The target is cytosolic chorismate mutase 2 from Zea mays.

Target sequence: MDAAGGDQLSLAAVRDALVRLEDSVVFALIERARHPRNAPAYAPAATAGEHSLVEFFVREAEALNAKAGHYQKPEDVPFFPQDLPSPLFPTKPSPKVLHPFASLVTVNDAIWKMYFDELLPLFTVDGDDGSYAQTVALDLACLQVLSQRIHIGKYVAEVKFKDAPQEYSRLIKEKDSNSLMDMLTFKAVEEKVKKRVEKKARTFGQNVTLDDNATAGDSECKVDPKVLSKLYDQWVMPLTKDVEVEYLLRRLD

Starting binder sequence: MSFLSSATKSIIFQILKAIYNEVLDEILKKNDDADEADDLDDEVEEEHFKLFRIFKILKDLFV

The two are predicted to dock like this:
């Protein structure tokens, strides 16, 4: 995420990033849903060192991206950070708009587990079409956009801290995670977001004609729009707030 | 029906995404009254949804 005016971070810039990633989440899930579950892509394989095809693919893709200079921004968190190779060329330093310990904050283990154990069964049909290479590429796209969306919480937390530094500092010194979570929770906004993502999923997942007549309800969508509202309600927004709390707890160190 | 190659469709999709993002930038500048990162003014949200729908139509026609 780019900061306006060098070292400045604004609520508007954070909101822009969140809105764009919201669209990308909807698109990524609908593209993945074009394939059935393709469970063999997730079973351990001796030819991949007992990794599944998806795990092998993500590890190799991340190593390639790291060599190209990726993973320099706080929201670009690799799923497999151990032993990533160094960039082949020098990278430009990221603007220092976040506390240096932002790099320690990650919920990617939870995102990985949630995606394969909870989310994937909700929006893919049982079956096997043999298109494993395409499937794991689409899985990686989903994982990356979910990780980026959730880790924008680092920037949300910094903007909120700067807006009320004495209130947040008191709770941080007390290590009062529950009160921090309460300060970061806005139920009315969360309800608006759930309805918004549901509407986007309905529109993007349908065959849309030029006359734009309303189509029949959720049963004609390629992905049940309620899966998107459930994704945001149960995982995206709570994990984003977990990132915010973990960032804030380290903010004064 | 499309007569376009996979490479041409990929280029068209990249162009559509770039236009989408440019128009979205202008829409989001209008968001004056929201106090929370995930919140949008009702008018901005409606403009964004209209853009989202147009993007879907263009994607289906050309990609």
């Amino acid at each position: 995420m780019d900061a306006a005016g060098g070292d400045q971070l604004s609520l508007a810039a954070v909101r822009d990033a969140l809105v764009r990633l919201e669209d990308s989440v909807v698109f990524a899930l609908i593209e993945r849903a074009r394939h059935p579950r393709n469970a063999p892509a997730y079973a351990p394989a001796a030819t991949a060192g007992e990794h599944s095809l998806v795990e092998f693919f993500v590890r190799e893709a991340e190593a390639l991206n790291a060599k190209a200079g990726h993973y320099q921004k706080p929201e670009d968190v690799p799923f497999f950070p151990q032993d990533l190779p160094s960039p082949l060329f020098p990278t430009k330093p990221s603007p220092k708009v976040l506390h240096p310990f932002a790099s320690l904050v990650t919920v990617n283990d939870a995102i990985w587990k949630m995606y394969f154990d909870e989310l994937l069964p909700l929006f893919t049909v049982d079956g096997d079409d043999g298109s494993y290479a395409q499937t794991v590429a689409l899985d990686l796209a989903c994982l990356q956009v979910l990780s980026q969306r959730i880790h924008i919480g680092k920037y949300v937390a910094e903007v909120k801290f700067k807006d009320a530094p004495q209130e947040y500092s008191r709770l941080i010194k007390e290590k009062d995670s529950n009160s921090l979570m309460d300060m970061l929770t806005f139920k009315a906004v969360e309800e608006k977001v759930k309805k918004r993502v549901e509407k986007k999923a309905r529109t993007f997942g349908q065959n849309v004609t030029l006359d734009d007549n309303a189509t029949a309800g959720d049963s004609e969508c390629k992905v049940d729009p309620k899966v998107l509202s459930k994704l945001y309600d149960q995982w995206v927004m709570p994990l984003t707030k977990d990132v915010e709390v973990e960032y804030l707890l380290r903010r004064l160190d | 029906m499309s007569f376009l190659s996979s490479a041409t469709k990929s280029i068209i999709f990249q162009i559509l995404k770039a236009i989408y993002n440019e128009v979205l930038d202008e829409i989001l500048k209008k968001n004056d009254d929201a106090d929370e990162a995930d919140d949008l003014d009702d008018e901005v949200e409606e403009e964004h949804f209209k853009l989202f729908r147009i993007f879907k139509i263009l994607k289906d026609l050309f990609v």

All structures and effects on binding described here were computed, and none was measured.

## Step 1: Leu24 and Leu40

The binder received phenylalanine in place of both Leu24, which lay against the target's Arg20, and loop residue Leu40, which touched the target's Arg15, Val19 and Arg196. The pair was predicted to be severely damaging, and the starting design remained the running best. No reliable binding mode emerged. One or both rings may have been too bulky.

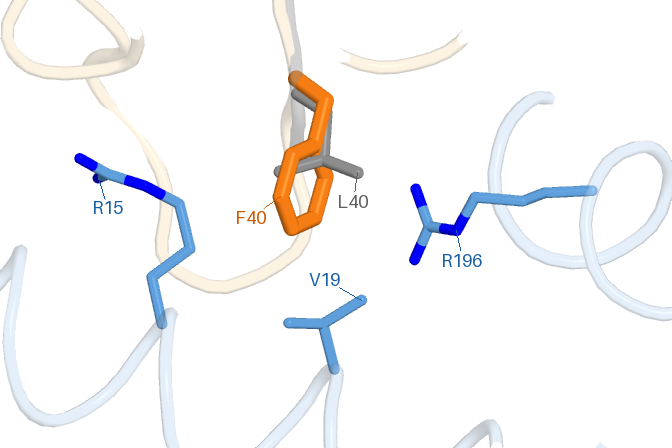
Phenylalanine in place of Leu40 near the target's Arg15, Val19 and Arg196, with the old side chain gray, the new one orange and target residues blue. These views use one predicted model apiece and draw its polar contacts as dashes; a bond that most other predictions lack is treated as absent in the text.

## Step 2: Asp25, Leu28 and Asp39

This step put asparagine in place of Asp25, lysine in place of Leu28 and serine in place of Asp39. The aspartates had formed salt bridges with the target's Arg20 and Lys192, respectively, while Leu28 rested on its Asp16 and Val19. The combination was computed to be highly unfavorable and was dropped. The binder could not be placed with confidence, perhaps because it had lost acidic partners for basic target residues along with a nonpolar contact.

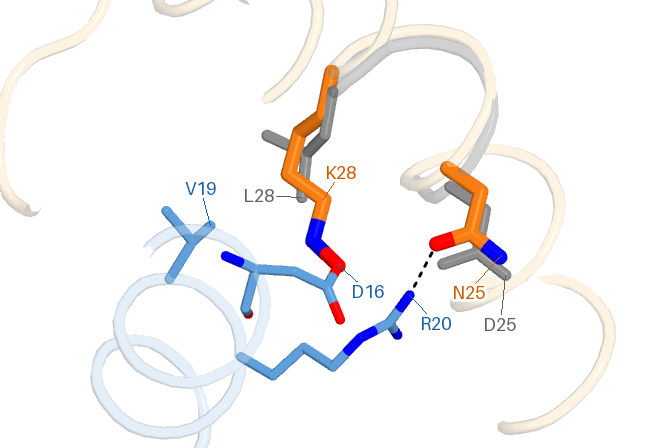
Lysine in place of Leu28 and asparagine in place of Asp25, by the target's Asp16, Val19 and Arg20.

## Step 3: Arg53

Lysine was tried in place of Arg53, a second-helix residue that touched the target's Thr203 and paired with its Asp212. The swap was predicted to be tolerated, without benefit, and was not kept. Lysine retained the Thr203 contact but not the salt bridge, suggesting that this ion pair mattered little.

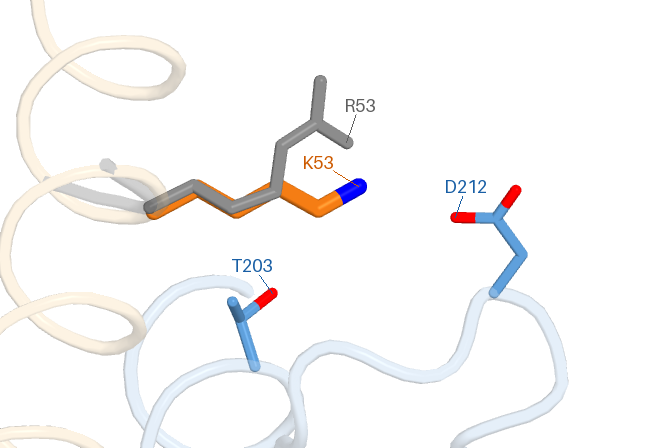
Lysine in place of Arg53, with the target's Thr203 and Asp212.

## Step 4: Ile57

Leucine was introduced in place of Ile57, which sat against Val208 in a target loop. This was predicted to destabilize the complex greatly, so isoleucine stayed. No dependable pose was obtained, and the original contact does not explain so large an effect from an isomer.

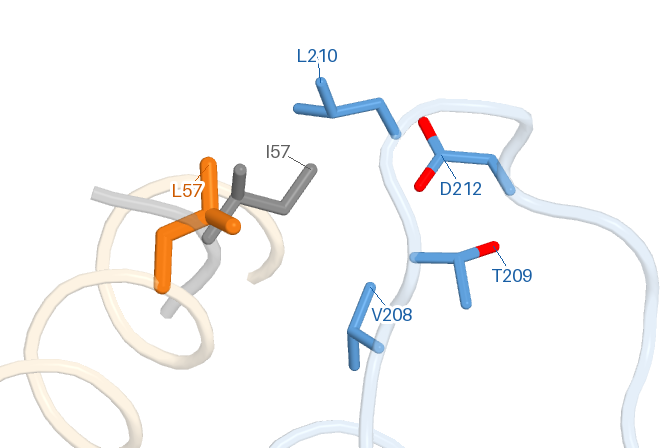
Leucine in place of Ile57, overlaid on the earlier design's pose near the target's Val208, Thr209, Leu210 and Asp212.

## Step 5: Phe13, Leu28 and Phe49

The swaps were isoleucine in place of Phe13, phenylalanine in place of Leu28 and tryptophan in place of Phe49. Phe13 had no consistent partner, Leu28 touched the target's Asp16 and Val19, and Phe49 its Lys199 and Thr203. Together they were predicted to diminish binding and were discarded. The pose was uncertain. Enlarging the contacting residues may have crowded the interface, though no swap could be singled out.

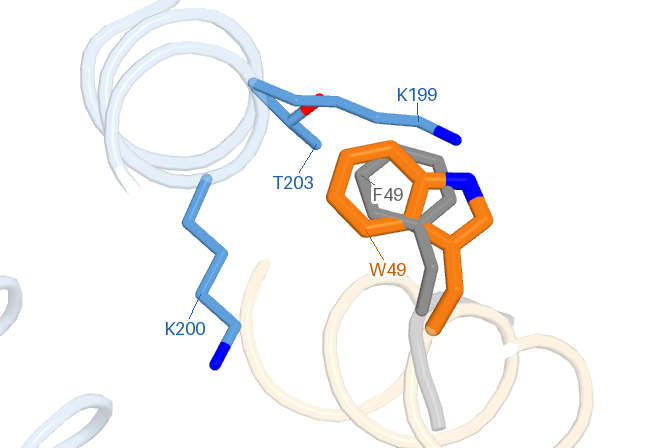
Tryptophan in place of Phe49, beside the target's Lys199, Lys200 and Thr203.

## Step 6: Phe13 and Phe52

The binder took tyrosine in place of the uncontacted Phe13 and leucine in place of Phe52, which lay on the target's Asp23, Lys200 and Phe204. Predicted to be advantageous, this variant became the running best. Leu52 nestled among the target's Phe27, Lys200, Thr203 and Phe204, while Tyr13 grazed its Phe27, Glu31 and Phe204. Leucine may fit this partly aromatic patch better, but the swaps were not tested separately.

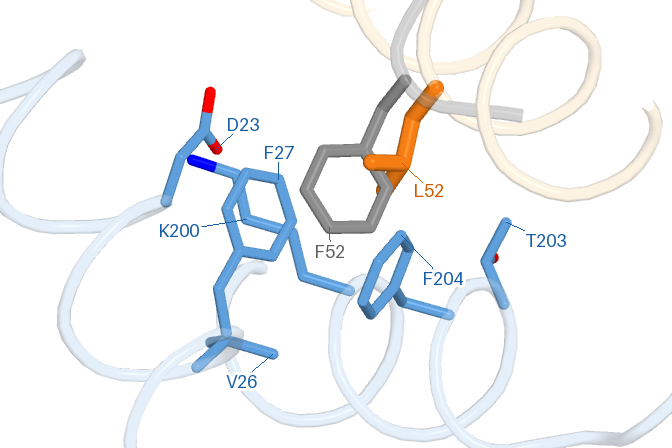
Leucine in place of Phe52, among the target's Asp23, Phe27, Lys200, Thr203 and Phe204.

## Step 7: Asp38

Glutamine was tested in place of loop residue Asp38, which formed a salt bridge with the target's Arg149, touched its Val193 and made a backbone hydrogen bond to its Arg196. Predicted binding was essentially unchanged, and the running best stood. Glutamine hydrogen-bonded to Arg149, kept the other contacts and reached the target's Met237, so a negative charge seemed dispensable here.

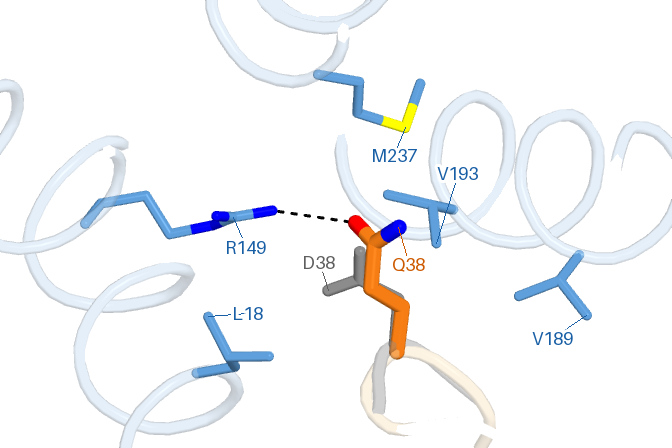
Glutamine in place of Asp38, near the target's Arg149, Val193 and Met237.

## Step 8: Phe49 and Leu61

This step combined glutamate in place of Phe49 with methionine in place of Leu61. Phe49 now lay along the target's Arg196, Lys199 and Lys200, and Leu61 touched its Leu210. The pair was computed to be neutral and was not adopted. Glu49 only brushed the target's Lys199 and Thr203, and Met61 had no lasting contact. Neither original side chain appeared essential.

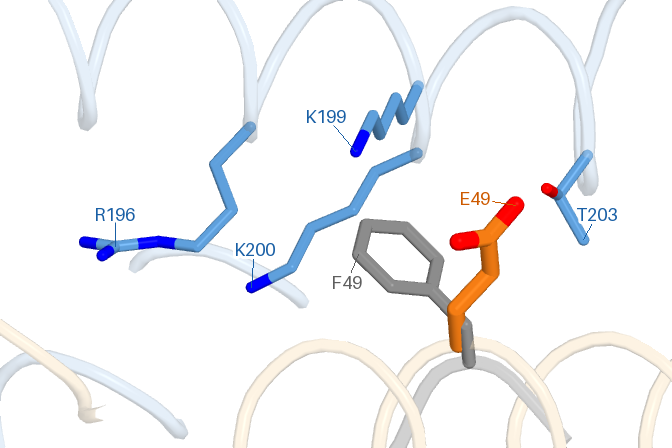
Glutamate in place of Phe49, with the target's Arg196, Lys199, Lys200 and Thr203.

## Step 9: Phe49

The sole swap was leucine in place of Phe49, on the same basic stretch of target helix. It was predicted to boost binding and was carried forward. Leu49 lay against the target's Lys199 and Lys200. A compact nonpolar side chain probably suits the hydrocarbon stems of these lysines better than a ring, while preserving packing that glutamate largely lost.

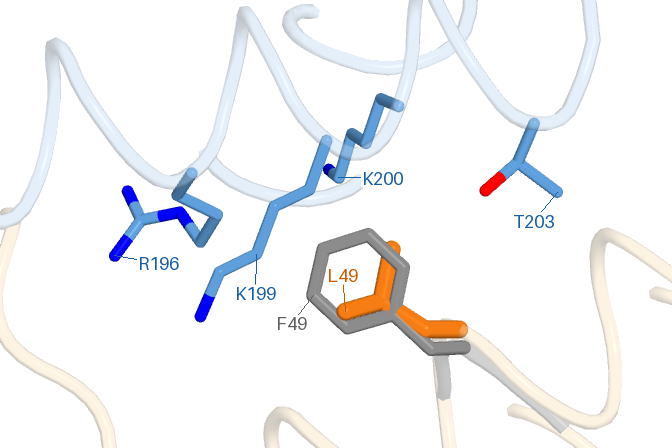
Leucine in place of Phe49, with the target's Arg196, Lys199, Lys200 and Thr203.

## Step 10: Asn21 and Asp35

Glutamine went in place of Asn21, which hydrogen-bonded to the target's Arg20, and phenylalanine in place of Asp35, which skimmed its Leu11 and Lys160. The swaps were predicted to be tolerated but brought no gain, leaving the running best unchanged. Gln21 made only glancing contact with Arg20, as did Phe35 with Leu11, suggesting that neither found a useful partner.

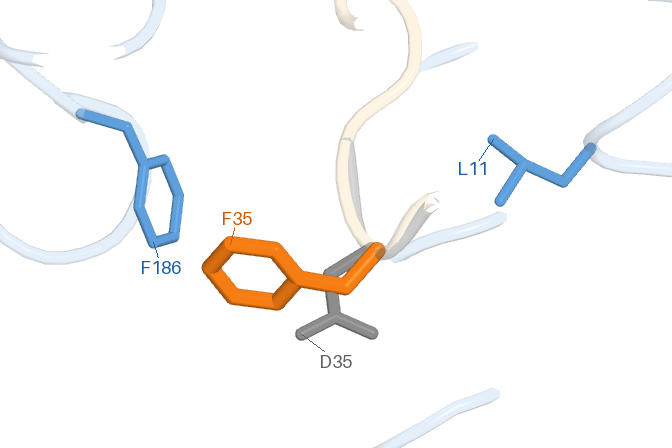
Phenylalanine in place of Asp35, near the target's Leu11 and Phe186.

## Step 11: Ala37 and Leu40

The binder's loop received valine in place of Ala37, which touched the target's Val156, and tyrosine in place of Leu40, which lay on its Arg15, Val19 and Arg196. The result was computed to be unfavorable and was set aside. Val37 additionally reached the target's Leu11 and Leu18, but Tyr40 lost the Arg15 contact and a backbone hydrogen bond to the target's Lys192. As in step 1, a ring at position 40 was a plausible but unproven cause.

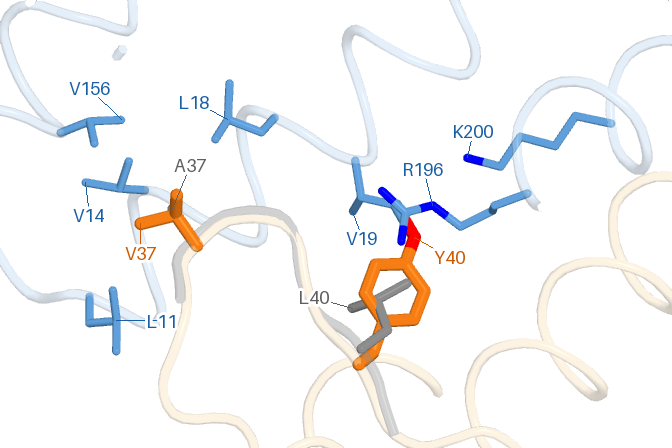
Tyrosine in place of Leu40 and valine in place of Ala37, with the target's Leu11, Leu18, Val19, Val156 and Arg196.

## Step 12: Gln14 and Asn21

The first helix was given lysine in place of Gln14, which had no regular target contact, and phenylalanine in place of Asn21, the hydrogen-bond partner of the target's Arg20. This pair was predicted to stabilize the complex and became the running best. Lys14 likewise found no partner, whereas Phe21 spread over the target's Arg20, Asp23 and Phe27. The ring may have gained more from covering this surface than the hydrogen bond had provided.

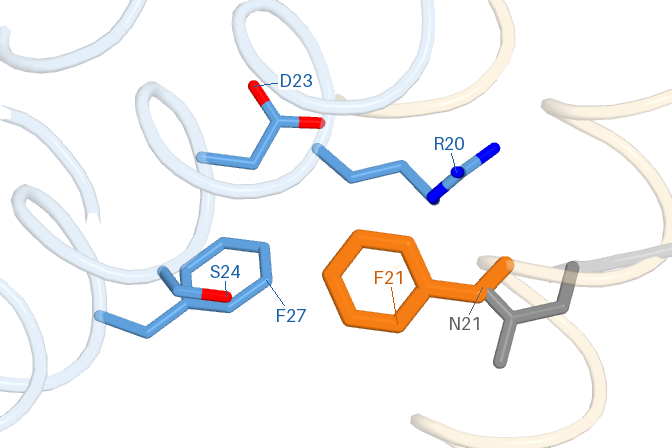
Phenylalanine in place of Asn21, by the target's Arg20, Asp23, Ser24 and Phe27.

## Step 13: His48

Tyrosine was examined in place of His48, which hydrogen-bonded to the target's Asp23. The swap was predicted to diminish binding sharply and was rejected. Tyr48 nevertheless touched and hydrogen-bonded to the target's Val19, Asp23 and Lys200, while the binder's Leu40 lost contact with the target's Arg15. The added contacts do not explain the outcome, although the larger ring may have strained the fit.

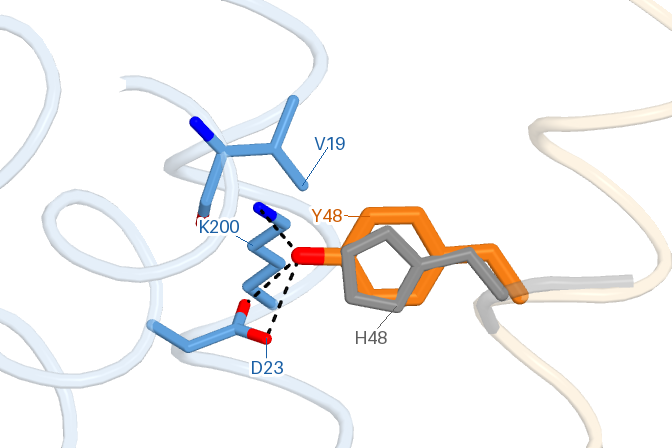
Tyrosine in place of His48, with the target's Val19, Asp23 and Lys200.

## Step 14: Ala37, Asp38 and His48

This variant carried isoleucine in place of Ala37, tyrosine in place of Asp38 and asparagine in place of His48. The old residues had chiefly engaged the target's Val156, Arg149 and Asp23, respectively. The set was computed to be favorable and became the running best.

Ile37 settled among the target's Leu11, Val14, Arg15, Val156 and Val159. Tyr38 lay on the target's Leu18 and Val156 and hydrogen-bonded to its Glu244, while Asn48 bridged its Asp23 and Lys200. Fuller occupation of a nonpolar pocket and a compact polar link could both have helped, but their shares were unresolved.

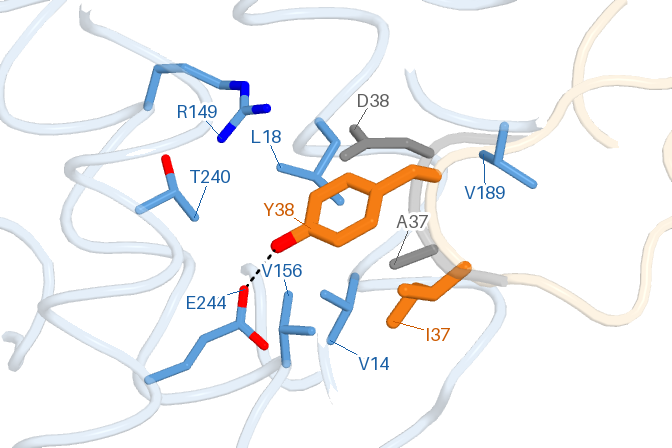
Tyrosine in place of Asp38 and isoleucine in place of Ala37, with the target's Val14, Leu18, Arg149, Val156 and Glu244.

## Step 15: Tyr20 and Asn48

Aspartate was put in place of Tyr20 and glutamine in place of Asn48. Tyr20 had hydrogen-bonded to the target's Asp23 and leaned on its Phe27, and Asn48 had linked its Asp23 and Lys200. The prediction was that the pair would be very damaging, and it was not retained. No credible pose was found. Asp20 would remove a ring and could repel the target's Asp23, though the longer Gln48 may also have contributed.

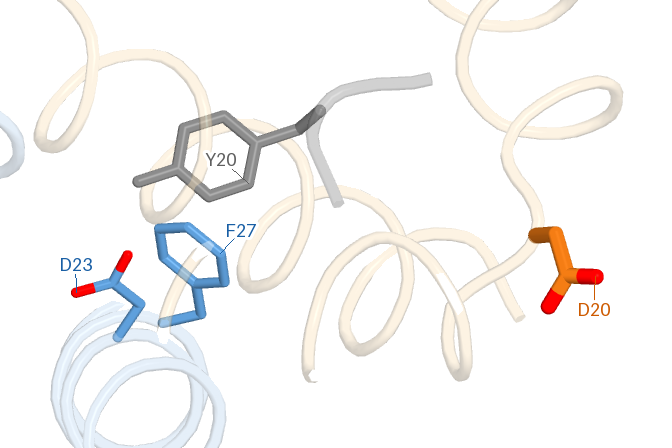
Aspartate in place of Tyr20, overlaid on the earlier design's pose beside the target's Asp23 and Phe27.

## Step 16: Phe21

Valine was tried in place of Phe21, which covered the target's Arg20, Asp23 and Phe27. This was predicted to destabilize the complex, so phenylalanine was kept. Val21 made no sustained target contact and was probably too short, supporting a role for the ring in step 12.

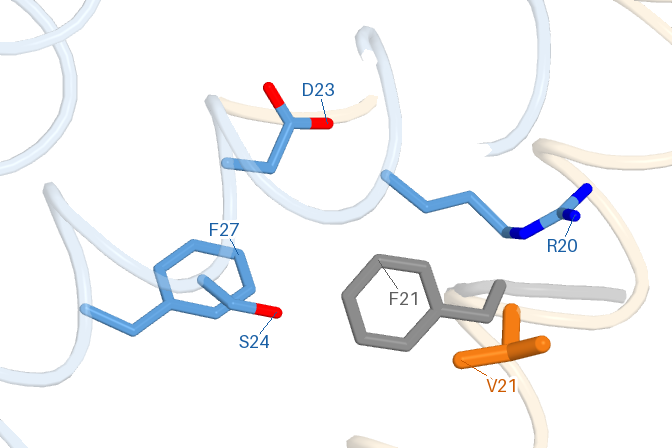
Valine in place of Phe21, by the target's Arg20, Asp23, Ser24 and Phe27.

## Final design

The best design overall came from step 14 and accumulated Tyr13, Lys14, Phe21, Ile37, Tyr38, Asn48, Leu49 and Leu52. It was predicted to bind far better than the starting design, with a confidently modelled interface.

Final binder sequence: MSFLSSATKSIIYKILKAIYFEVLDEILKKNDDADEIYDLDDEVEEENLKLLRIFKILKDLFV

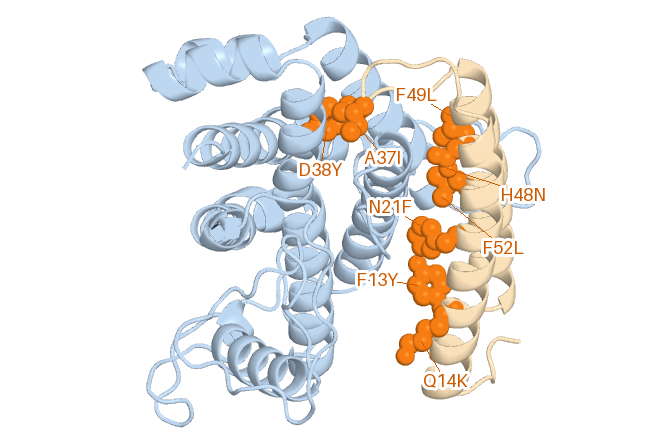
The whole final complex, with the target pale blue, the binder pale orange and side chains differing from the start as orange spheres.

## What the predictions favored

On the binder's first helix, the predictions favored aromatic residues at 20 and 21, against the target's Asp23 and Phe27. In the loop, they favored isoleucine at 37 and tyrosine at 38, in the nonpolar pocket around the target's Val156. On the second helix, they favored a compact hydrogen-bonding residue at 48, leucine at 49 along the target's Lys199 and Lys200, and leucine at 52 against its Phe27 and Phe204. The best design also kept binder leucines at 24, 28 and 40, and acids at 25 and 39 facing the target's Arg20 and Lys192.

The clearest binder swaps to avoid, each tested alone, were tyrosine at 48, leucine at 57 and valine at 21. Rings at 24, 28 or 40, aspartate at 20 and loss of the acids at 25 and 39 were disfavored only in combinations. Overall, the predictions favored side chains sized to their sites, and extra contacts alone did not ensure a gain.